Scientist: The target is a bacterial deoxygluconate dehydrogenase, or possibly one domain of it.
Target sequence: MFSYLGGQWSPAYSATKHALAGFTKAYCDELGQYNIQVNGIAPGYYATDITLATRSNPETNQRVLDHIPANRWGDTQDLMGAAVFLASPASNYVNGHLLVVDGGYLVR
Starting binder, our first template: QHRRPVVRIYPSRLDGSTVVAKGTDAELVRAVGRRIMADMGDDEPDAAVVDDDDPEAAAALLFRPQ

Modelled complex:
């Protein structure tokens, strides 16, 4: 099962994530010689207006949290560091990478 | 000093996925950005652009409400 900020799973969402990973790798291979970095950020389950109903229902909320080692929903601040890092010179040797920010969800 | 990284950030409003492309050649980074948008489909808003090497400004664009 693949997830995103809205808490919805779908085959189209999973296909989009795989395509994104493929695109970043292809652009990295093609354009690295021109000092172009192309990377992606893939968020897990986040506390947003879209997920409010899920987070407010004790049964569905616990089912989500059971899969997250961090034992909490993500917050928009959790994504800021990834964006800053990938947009800055600190990541100039990071290329073609999809950075997952999910509190450990995919490990479990 | 003369050459600043150009950053383009392509947030998806539907699934939170974000692409960050950066480099020192503004025209090439913009061309890459147009290609990325075409490959992801054209149903997303125009990419947010950060013209300067300002990572905090780039990060702020990820959290803009619609």
């Amino acid at each position: 099962m693949f997830s995103y900020l809205g808490g919805q799973w779908s085959p189209a969402y999973s296909a989009t994530k795989h395509a994104l990973a493929g695109f970043t790798k292809a652009y990295c291979d093609e354009l690295g010689q021109y000092n172009i970095q192309v990377n992606g950020i893939a968020p897990g389950y986040y506390a947003t207006d879209i997920t409010l109903a899920t987070r407010s229902n004790p049964e569905t909320n616990q089912r989500v949290l059971d899969h997250i080692p961090a034992n909490r929903w993500g917050d928009t601040q959790d994504l800021m560091g990834a964006a800053v890092f990938l947009a800055s010179p600190a990541s100039n040797y990071v290329n073609g990478h999809l950075l997952v920010v999910d509190g450990g969800y995919l490990v479990r | 000093q003369h050459r600043r990284p150009v950053v383009r950030i392509y947030p998806s409003r539907l699934d939170g996925s974000t692409v960050v492309a950066k480099g020192t050649d503004a025209e090439l980074v913009r061309a890459v950005g147009r290609r990325i948008m075409a490959d992801m489909g054209d149903d997303e808003p125009d990419a947010a652009v950060v013209d300067d090497d300002d990572p905090e400004a780039a990060a702020a664009l990820l959290f803009r409400p619609q």
The structures and the binding changes are all computed, by a model that scores predicted interfaces; nothing here is measured.

Scientist: The first mutant combines three binder mutations: Pro5 to Arg, Lys22 to Arg and Met40 to Leu. What do the old residues touch?

Colleague: Pro5, in a loop, has no steady contact. Lys22, on the second strand, pairs through its backbone with the target's Gln37, and its side chain reaches Gln37, Ser91 and Asn92. Met40, on the first helix, rests against the target's Leu20 and Phe23. The mutant is predicted to bind about as tightly as the template, which stays unchanged. Arg5 gains hydrogen bonds to Asn35, Gln37 and Asn92, while Arg22 keeps Gln37 and Asn92 but loses Ser91. Leu40 touches Ala19 and Phe23. Gains and losses may roughly cancel.

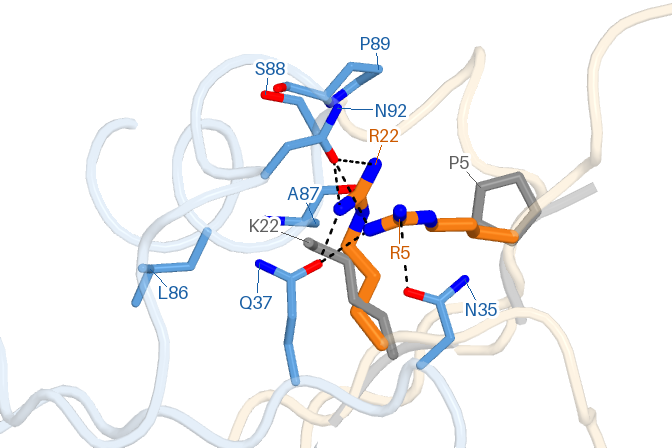
Close-up of Lys22 to Arg and Pro5 to Arg, with the old side chains gray, the new ones orange and target residues including Gln37, Ala87 and Asn92 blue. In every panel, a dashed line is a polar contact in that particular model; some don't hold up in repeat predictions, and the text doesn't count them.

Scientist: Next, Asp39 to Leu alone. What is Asp39 doing?

Colleague: It sits on the first helix, against the target's Phe23 and hydrogen-bonded to Tyr27. Without it, the mutant is predicted to bind more tightly, so Leu39 joins the template. Leu39 still lies against Phe23 but gives up the hydrogen bond. Probably a greasy side chain suits this aromatic patch better than a charged one does.

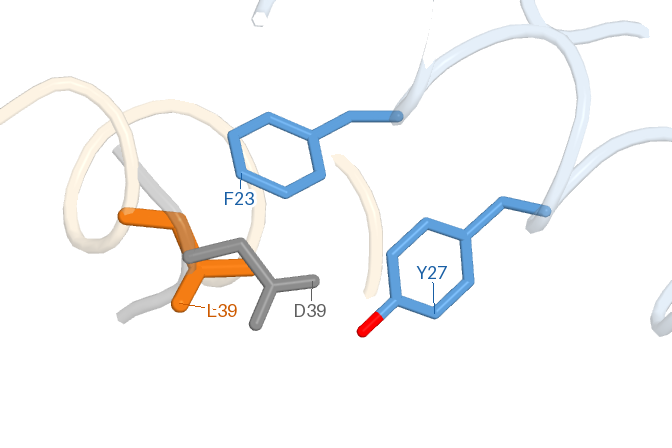
Close-up of Asp39 to Leu, with the target's Phe23 and Tyr27.

Scientist: And Leu14 to Ile, in the loop before the second strand?

Colleague: Leu14's only listed contact is a hydrogen bond from its backbone to the target's Ser3. Predicted binding hardly moves, and the template keeps Leu14. Ile14 merely grazes Phe2 and Ile50. The two side chains are alike in size and greasiness, which may be why little changes.

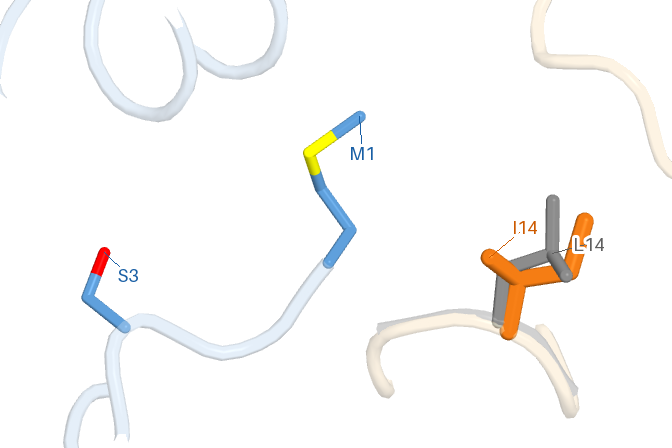
Close-up of Leu14 to Ile, with the target's Met1 and Ser3.

Scientist: Now three together: Ala21 to Val, Lys22 to Arg and Val32 to Thr.

Colleague: Ala21 lightly touches the target's Gln37. Lys22 pairs with Gln37 and also bonds to Ser91 and the backbone of Leu86. Val32, on the first helix, lies against Tyr27, Leu31 and Val38. This mutant is predicted to bind more tightly, and all three mutations enter the template. Val21 now brushes Ile36, Gln37 and Val38; Arg22 bonds to Gln37 and Asn92; Thr32 keeps Tyr27 and Leu31 but loses Val38. The gain belongs to the set, since nothing here separates the three.

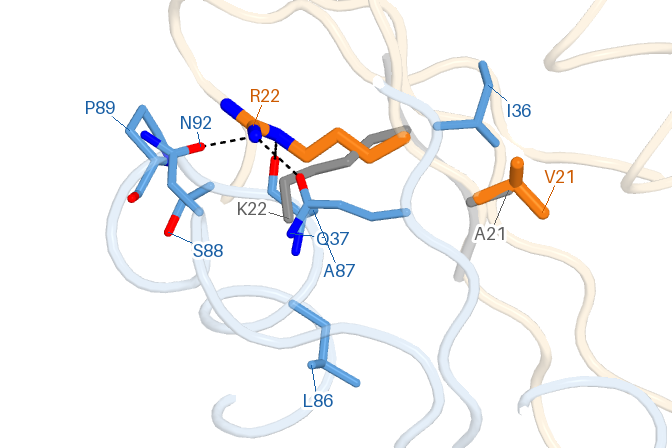
Close-up of Lys22 to Arg and Ala21 to Val, with target residues including Ile36, Gln37, Ala87 and Asn92.

Scientist: What if Arg22 goes back to Lys, along with Val7 to Thr and Leu14 to Ile?

Colleague: Arg22 holds Gln37 and Asn92, Val7 on the first strand rests on the target's Ala87, and Leu14 only skims Ser3 and Tyr4. The prediction is a tie, so the template stands. Lys22 keeps the backbone pairing and bonds to Ser91 and to the backbone of Leu86 and Ser88. Thr7 stays on Ala87 and adds a hydrogen bond to its backbone. Lysine and arginine are both long and positively charged, so either may serve at position 22.

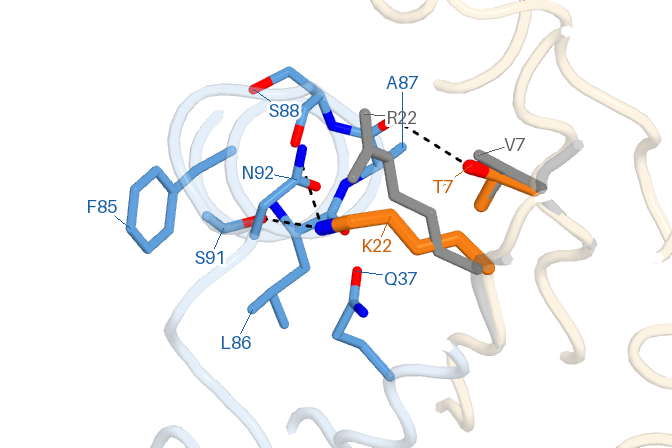
Close-up of Arg22 to Lys and Val7 to Thr, with target residues including Gln37, Ala87, Ser88 and Ser91.

Scientist: Pro11 to Leu, then, near the end of the first strand?

Colleague: Pro11 has no steady contact with the target. Even so, the mutant is predicted to bind more tightly, and Leu11 is carried forward. Leu11 doesn't touch the target either. Small shifts appear elsewhere: Val20 regains Ala87, and the backbone of Phe63 bonds to Thr76. The contacts don't really explain the gain; proline often fits strands poorly, so the benefit may lie in the binder's own fold.

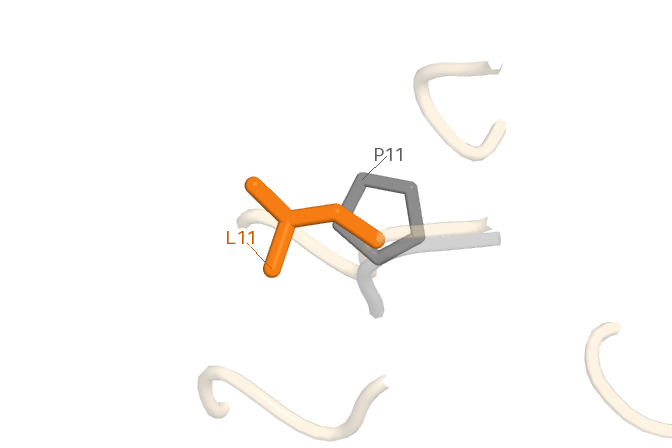
Close-up of Pro11 to Leu; no target residue is close enough to be drawn.

Scientist: Arg3 to His is also away from the interface. Does it matter?

Colleague: Arg3 makes no steady contact, yet the mutant is predicted to bind far more weakly, and Arg3 stays. His3 touches nothing on the target. Elsewhere, Val7 loses Ala87 and Met40 loses Thr16 and Ala19, while Arg8 and Tyr10 move onto Ala87. Those shifts accompany the drop, but they don't show why it is so large.

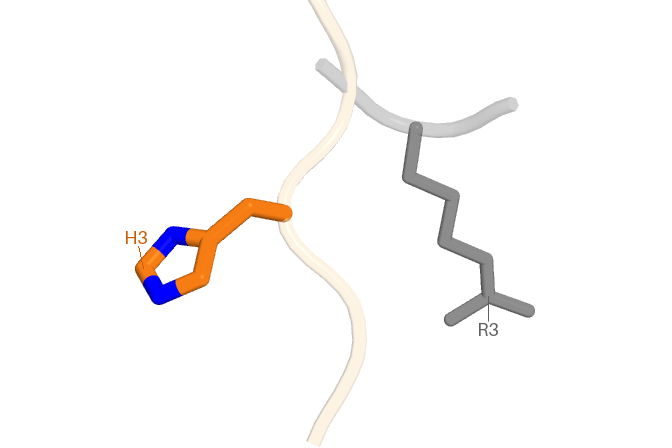
Close-up of Arg3 to His, with the old binder laid onto the new pose; no target residue is close enough to be drawn.

Scientist: Another triple: Asp15 to Glu, Arg22 to Leu and Thr24 to Val.

Colleague: Asp15 skims the target's Thr16 and Pro43, and Thr24 skims Tyr34 and Asn35. Arg22 does much more: it pairs with Gln37 and bonds to Asn92 and the backbone of Ser88. The mutant is predicted to bind far more weakly, and none of the three is kept. The model can't place it reliably, so there are no new contacts to read. Leu22 can't replace arginine's side-chain hydrogen bonds, which may contribute, but the trial doesn't isolate it.

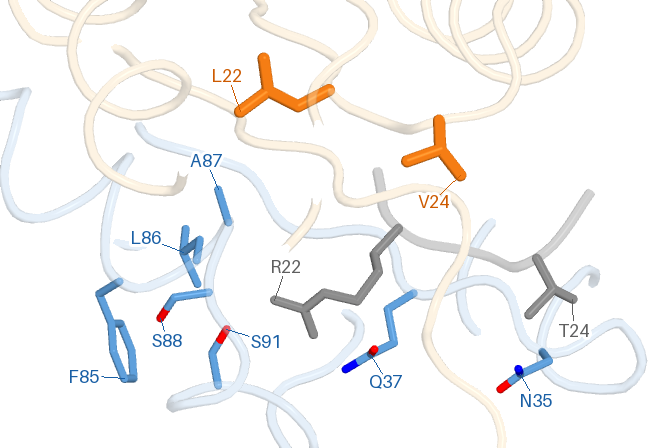
Close-up of Arg22 to Leu and Thr24 to Val, with the mutant laid onto the earlier design's pose and target residues including Asn35, Gln37, Ala87 and Ser88.

Scientist: Back to the first helix, with Met40 to Phe by itself.

Colleague: In the current template Met40 nestles among the target's Thr16, Ala19, Leu20 and Phe23. With phenylalanine there, the design is predicted to bind far more weakly, so methionine remains. Phe40 still reaches Leu20 and Phe23 but loses Thr16 and Ala19. Its ring is bulkier and stiffer than methionine's flexible chain, and may not fit this pocket.

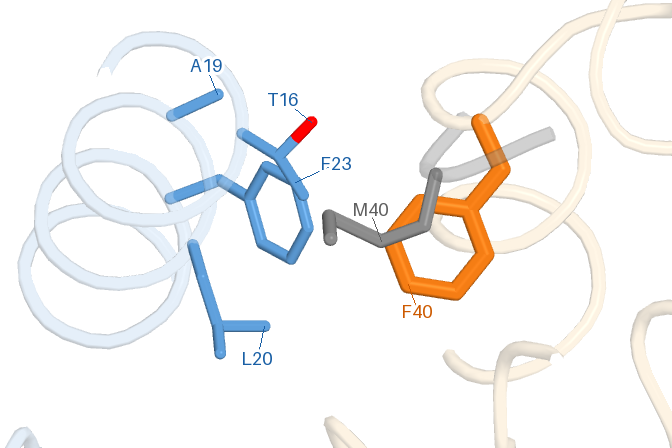
Close-up of Met40 to Phe, with the target's Thr16, Ala19, Leu20 and Phe23.

Scientist: Arg13 to His, in the loop between the first two strands?

Colleague: Arg13 has no steady contact with the target. Predicted binding is essentially level, and the template is unchanged. His13 makes no contact either, so this side chain probably matters little to the interface.

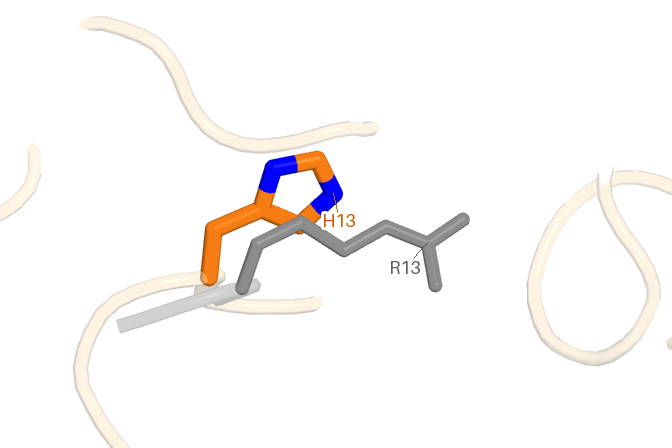
Close-up of Arg13 to His; no target residue is close enough to be drawn.

Scientist: Asp15 to Val, this time alone?

Colleague: Asp15 lightly touches Thr16 and Pro43. The mutant is predicted to bind about as well as the template, which keeps Asp15. Val15 only skims Thr16. With so little contact before or after, the loss of charge seems to cost nothing clear.

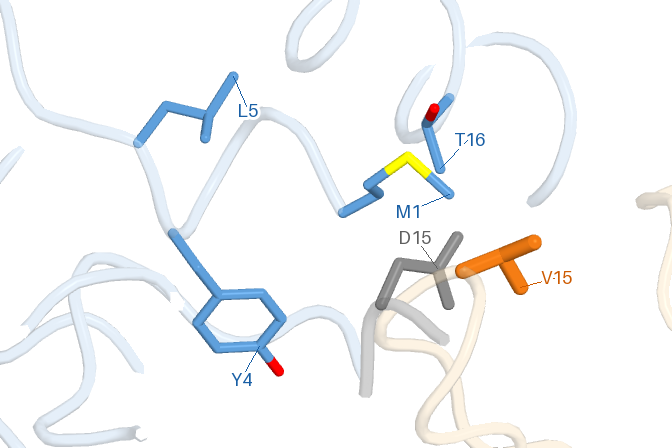
Close-up of Asp15 to Val, with the target's Met1, Tyr4, Leu5 and Thr16.

Scientist: Three at once again: Thr18 to Ile, Ile36 to Leu and Asp43 to Met.

Colleague: Thr18 pairs with the target's Ile41 through its backbone and rests on it. Ile36 sits against Phe23 and Tyr27, and Asp43 touches nothing steadily. Together the changes are predicted to make binding weaker, so all are dropped. Ile18 keeps its contacts, Leu36 adds Thr24, and Met43 stays clear of the target. Arg22 loses its bond to the backbone of Ser88, a possible factor, but no single mutation can be blamed.

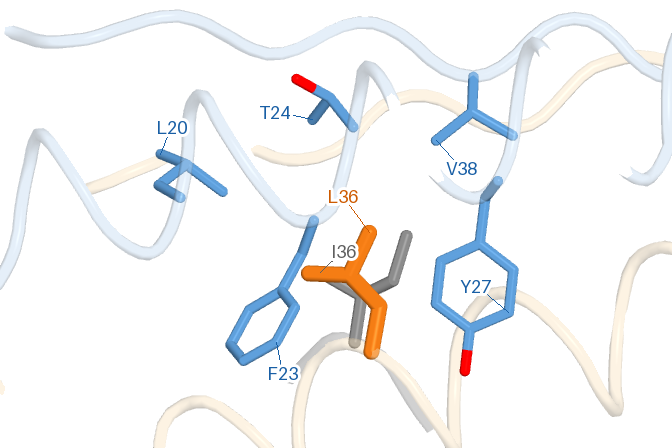
Close-up of Ile36 to Leu, with target residues including Leu20, Phe23, Thr24 and Tyr27.

Scientist: What about Pro65 to His, near the binder's end?

Colleague: Pro65 leans on the target's Gln77. The mutant comes out level in predicted binding, and proline stays in the template. His65 loses Gln77 and just skims Thr76. This contact may simply be too peripheral to count for much.

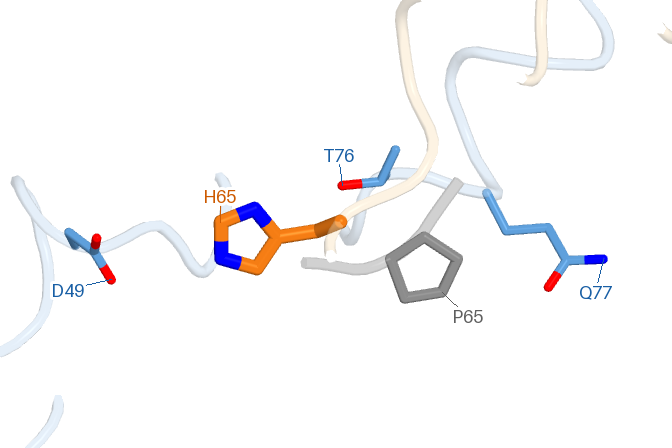
Close-up of Pro65 to His, with the target's Asp49, Thr76 and Gln77.

Scientist: Would a longer greasy side chain do more at position 15, with Asp15 to Met?

Colleague: Asp15 starts from the same light touch on Thr16 and Pro43. Again there is no clear change in predicted binding, and aspartate stays. Met15 only brushes Thr16, so its extra length gains no firm hold there.

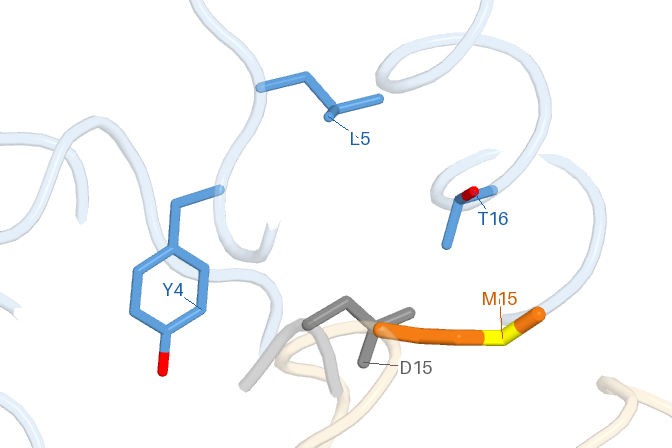
Close-up of Asp15 to Met, with the target's Tyr4, Leu5 and Thr16.

Scientist: Next, Val29 to Tyr, Phe63 to Thr and Arg64 to Thr in one mutant.

Colleague: Val29 skims the target's Ile36, and Arg64 skims Thr76. Phe63, on the second helix, lies against Leu79, Met80 and Ala83, and its backbone bonds to Thr76. The mutant is predicted to bind far more weakly, so the template keeps all three old residues. No reliable placement comes out, hence no new contacts. Swapping a large aromatic for small, polar threonine at a greasy site is a plausible cause, though Tyr29 and Thr64 can't be excluded.

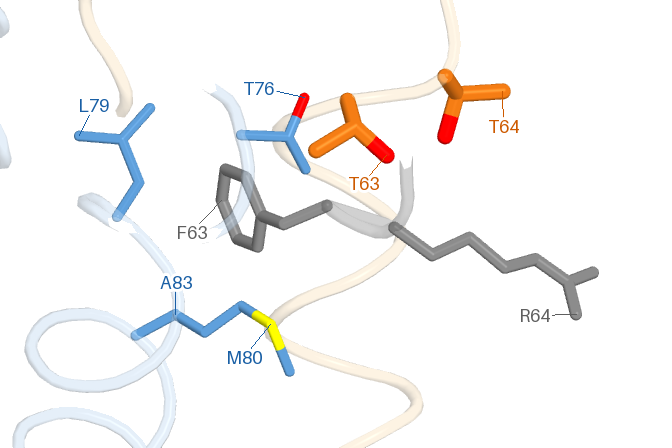
Close-up of Phe63 to Thr and Arg64 to Thr, with the target's Thr76, Leu79, Met80 and Ala83.

Scientist: Thr18 to Ile comes back, now with Met40 to Leu and Pro55 to Thr.

Colleague: Thr18 pairs with Ile41, Met40 fills its spot among Thr16, Ala19, Leu20 and Phe23, and Pro55 on the second helix rests on Val84 and Ala87. This mutant is predicted to bind more weakly, and the template is unchanged. Ile18 and Thr55 keep their listed contacts, while Leu40 loses Thr16. Leucine's shorter reach may hurt, but the three aren't separated.

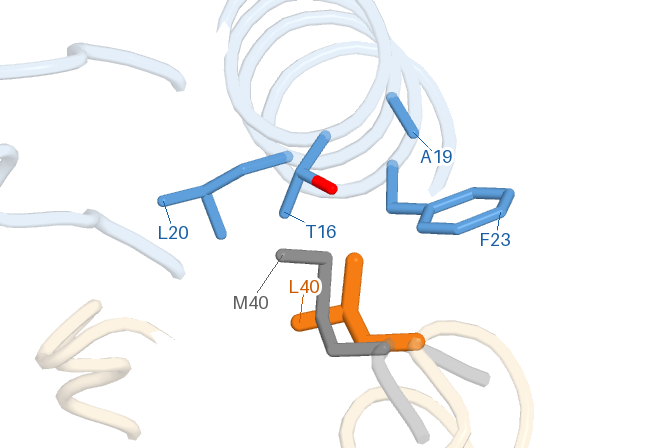
Close-up of Met40 to Leu, with the target's Thr16, Ala19, Leu20 and Phe23.

Scientist: Now the middle of the second strand: Val19 to Leu and Val20 to Ser, plus Ala60 to Met on the second helix.

Colleague: Val19 skims Leu20, Val38, Asn39 and Gly40. Val20 pairs with Asn39 and covers Leu86 and Ala87, while Ala60 skims Met80. The mutant is predicted to bind far more weakly, and nothing is kept. Leu19 presses on Leu20 and Phe23, and Met60 on Met80, but Ser20 retains only the backbone pairing. Small, polar serine can't replace valine's greasy cover, which may be part of the loss.

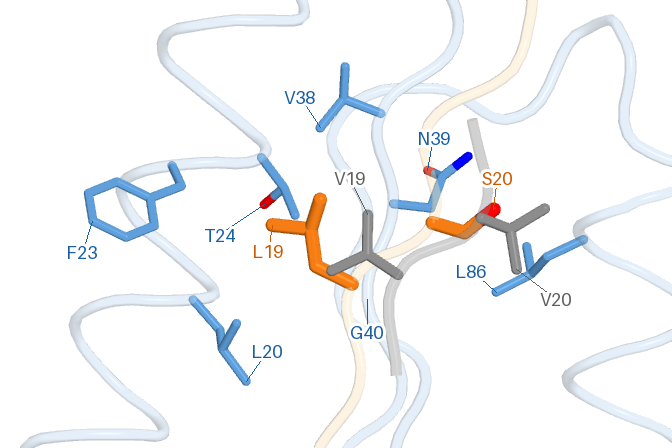
Close-up of Val20 to Ser and Val19 to Leu, with target residues including Leu20, Phe23, Asn39 and Leu86.

Scientist: And position 19 alone, as Val19 to Lys?

Colleague: Val19 has the same light contacts with Leu20, Val38, Asn39 and Gly40. Lysine there is predicted to bind far more weakly, so valine stays. Lys19 lies along Leu20, while Ile36 loses Phe23 and Pro55 loses Ala87. A positive charge beside greasy residues is a likely problem.

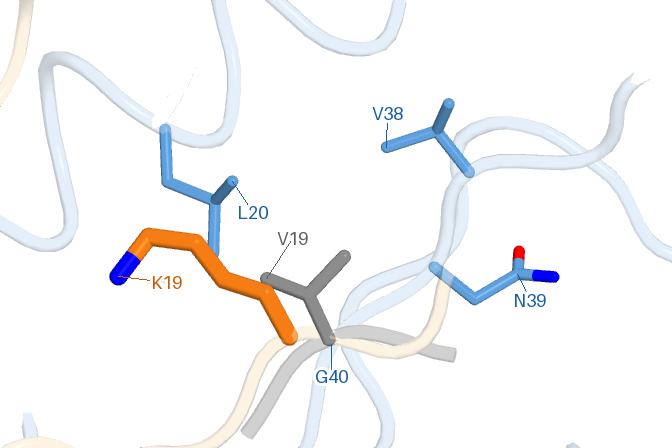
Close-up of Val19 to Lys, with the target's Leu20, Val38, Asn39 and Gly40.

Scientist: What does Ser17 to Phe do at the start of that strand?

Colleague: Ser17 brushes Thr16, Leu20, Ile41 and Pro43. The mutant is predicted to bind more weakly, and serine is retained. Yet Phe17 touches more of the target: Tyr13, Thr16, Lys17, Leu20, Ala42 and Pro43. More contact evidently isn't enough; the bulky ring may fit at a cost the contacts don't show.

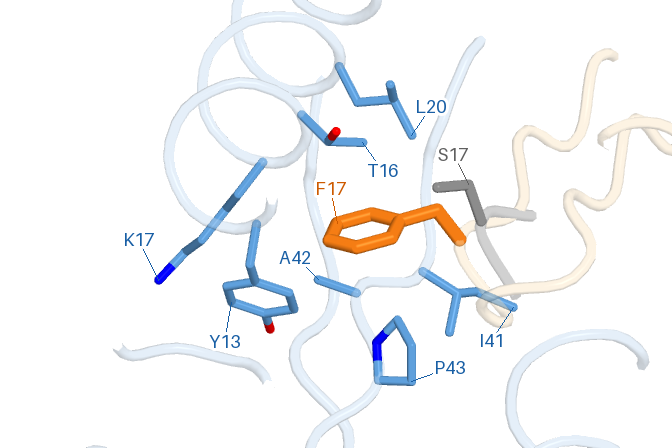
Close-up of Ser17 to Phe, with target residues including Tyr13, Thr16, Leu20 and Pro43.

Scientist: So which design stands at the end?

Colleague: The template with Leu11, Val21, Arg22, Thr32 and Leu39, which is predicted to bind far more tightly than the starting binder.
Final binder: QHRRPVVRIYLSRLDGSTVVVRGTDAELVRATGRRIMALMGDDEPDAAVVDDDDPEAAAALLFRPQ

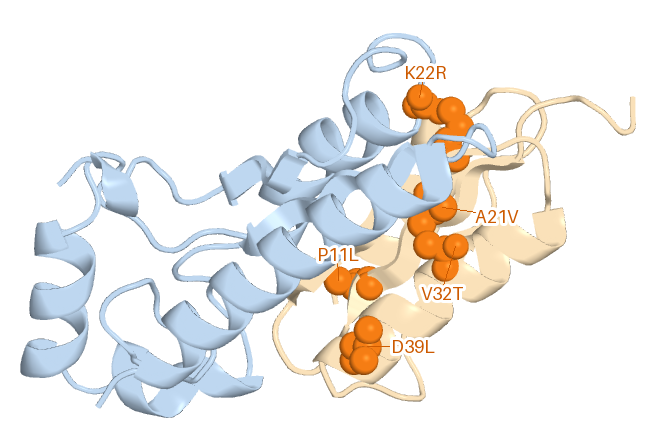
The whole final complex, with the target pale blue, the binder pale orange and the side chains that differ from the start as orange spheres.

Scientist: What does this target want from a binder?

Colleague: The predictions favor a strand lined up along the target's Gln37 to Ile41, with binder positions 18, 20 and 22 pairing through their backbones. Position 20 suits a greasy valine over Leu86 and Ala87. Position 22 suits a long, positively charged side chain near Ser88 and Asn92; lysine and arginine look interchangeable, while leucine appears only in a failed combination. Valine is the safe choice at 19, where lysine alone is costly, and small serine beats phenylalanine at 17.

On the first helix, the patch around Phe23 and Tyr27 favors greasy residues: leucine rather than aspartate at 39, and isoleucine at 36, where leucine was tested only in company. Position 40 favors flexible methionine; phenylalanine is clearly worse, and leucine remains unsettled. On the second helix, Phe63 against Leu79, Met80 and Ala83 looks worth keeping, though its loss was never tested alone.

Scientist: And away from the main contacts?

Colleague: Positions 13, 14, 15 and 65 tolerate the single swaps tried. But distance is no guarantee of safety: Arg3 and Leu11 touch nothing on the target, yet the predictions favor keeping both. Avoid charge in the greasy patches, bulky rings at 17 and 40, and the assumption that more contacts mean tighter binding.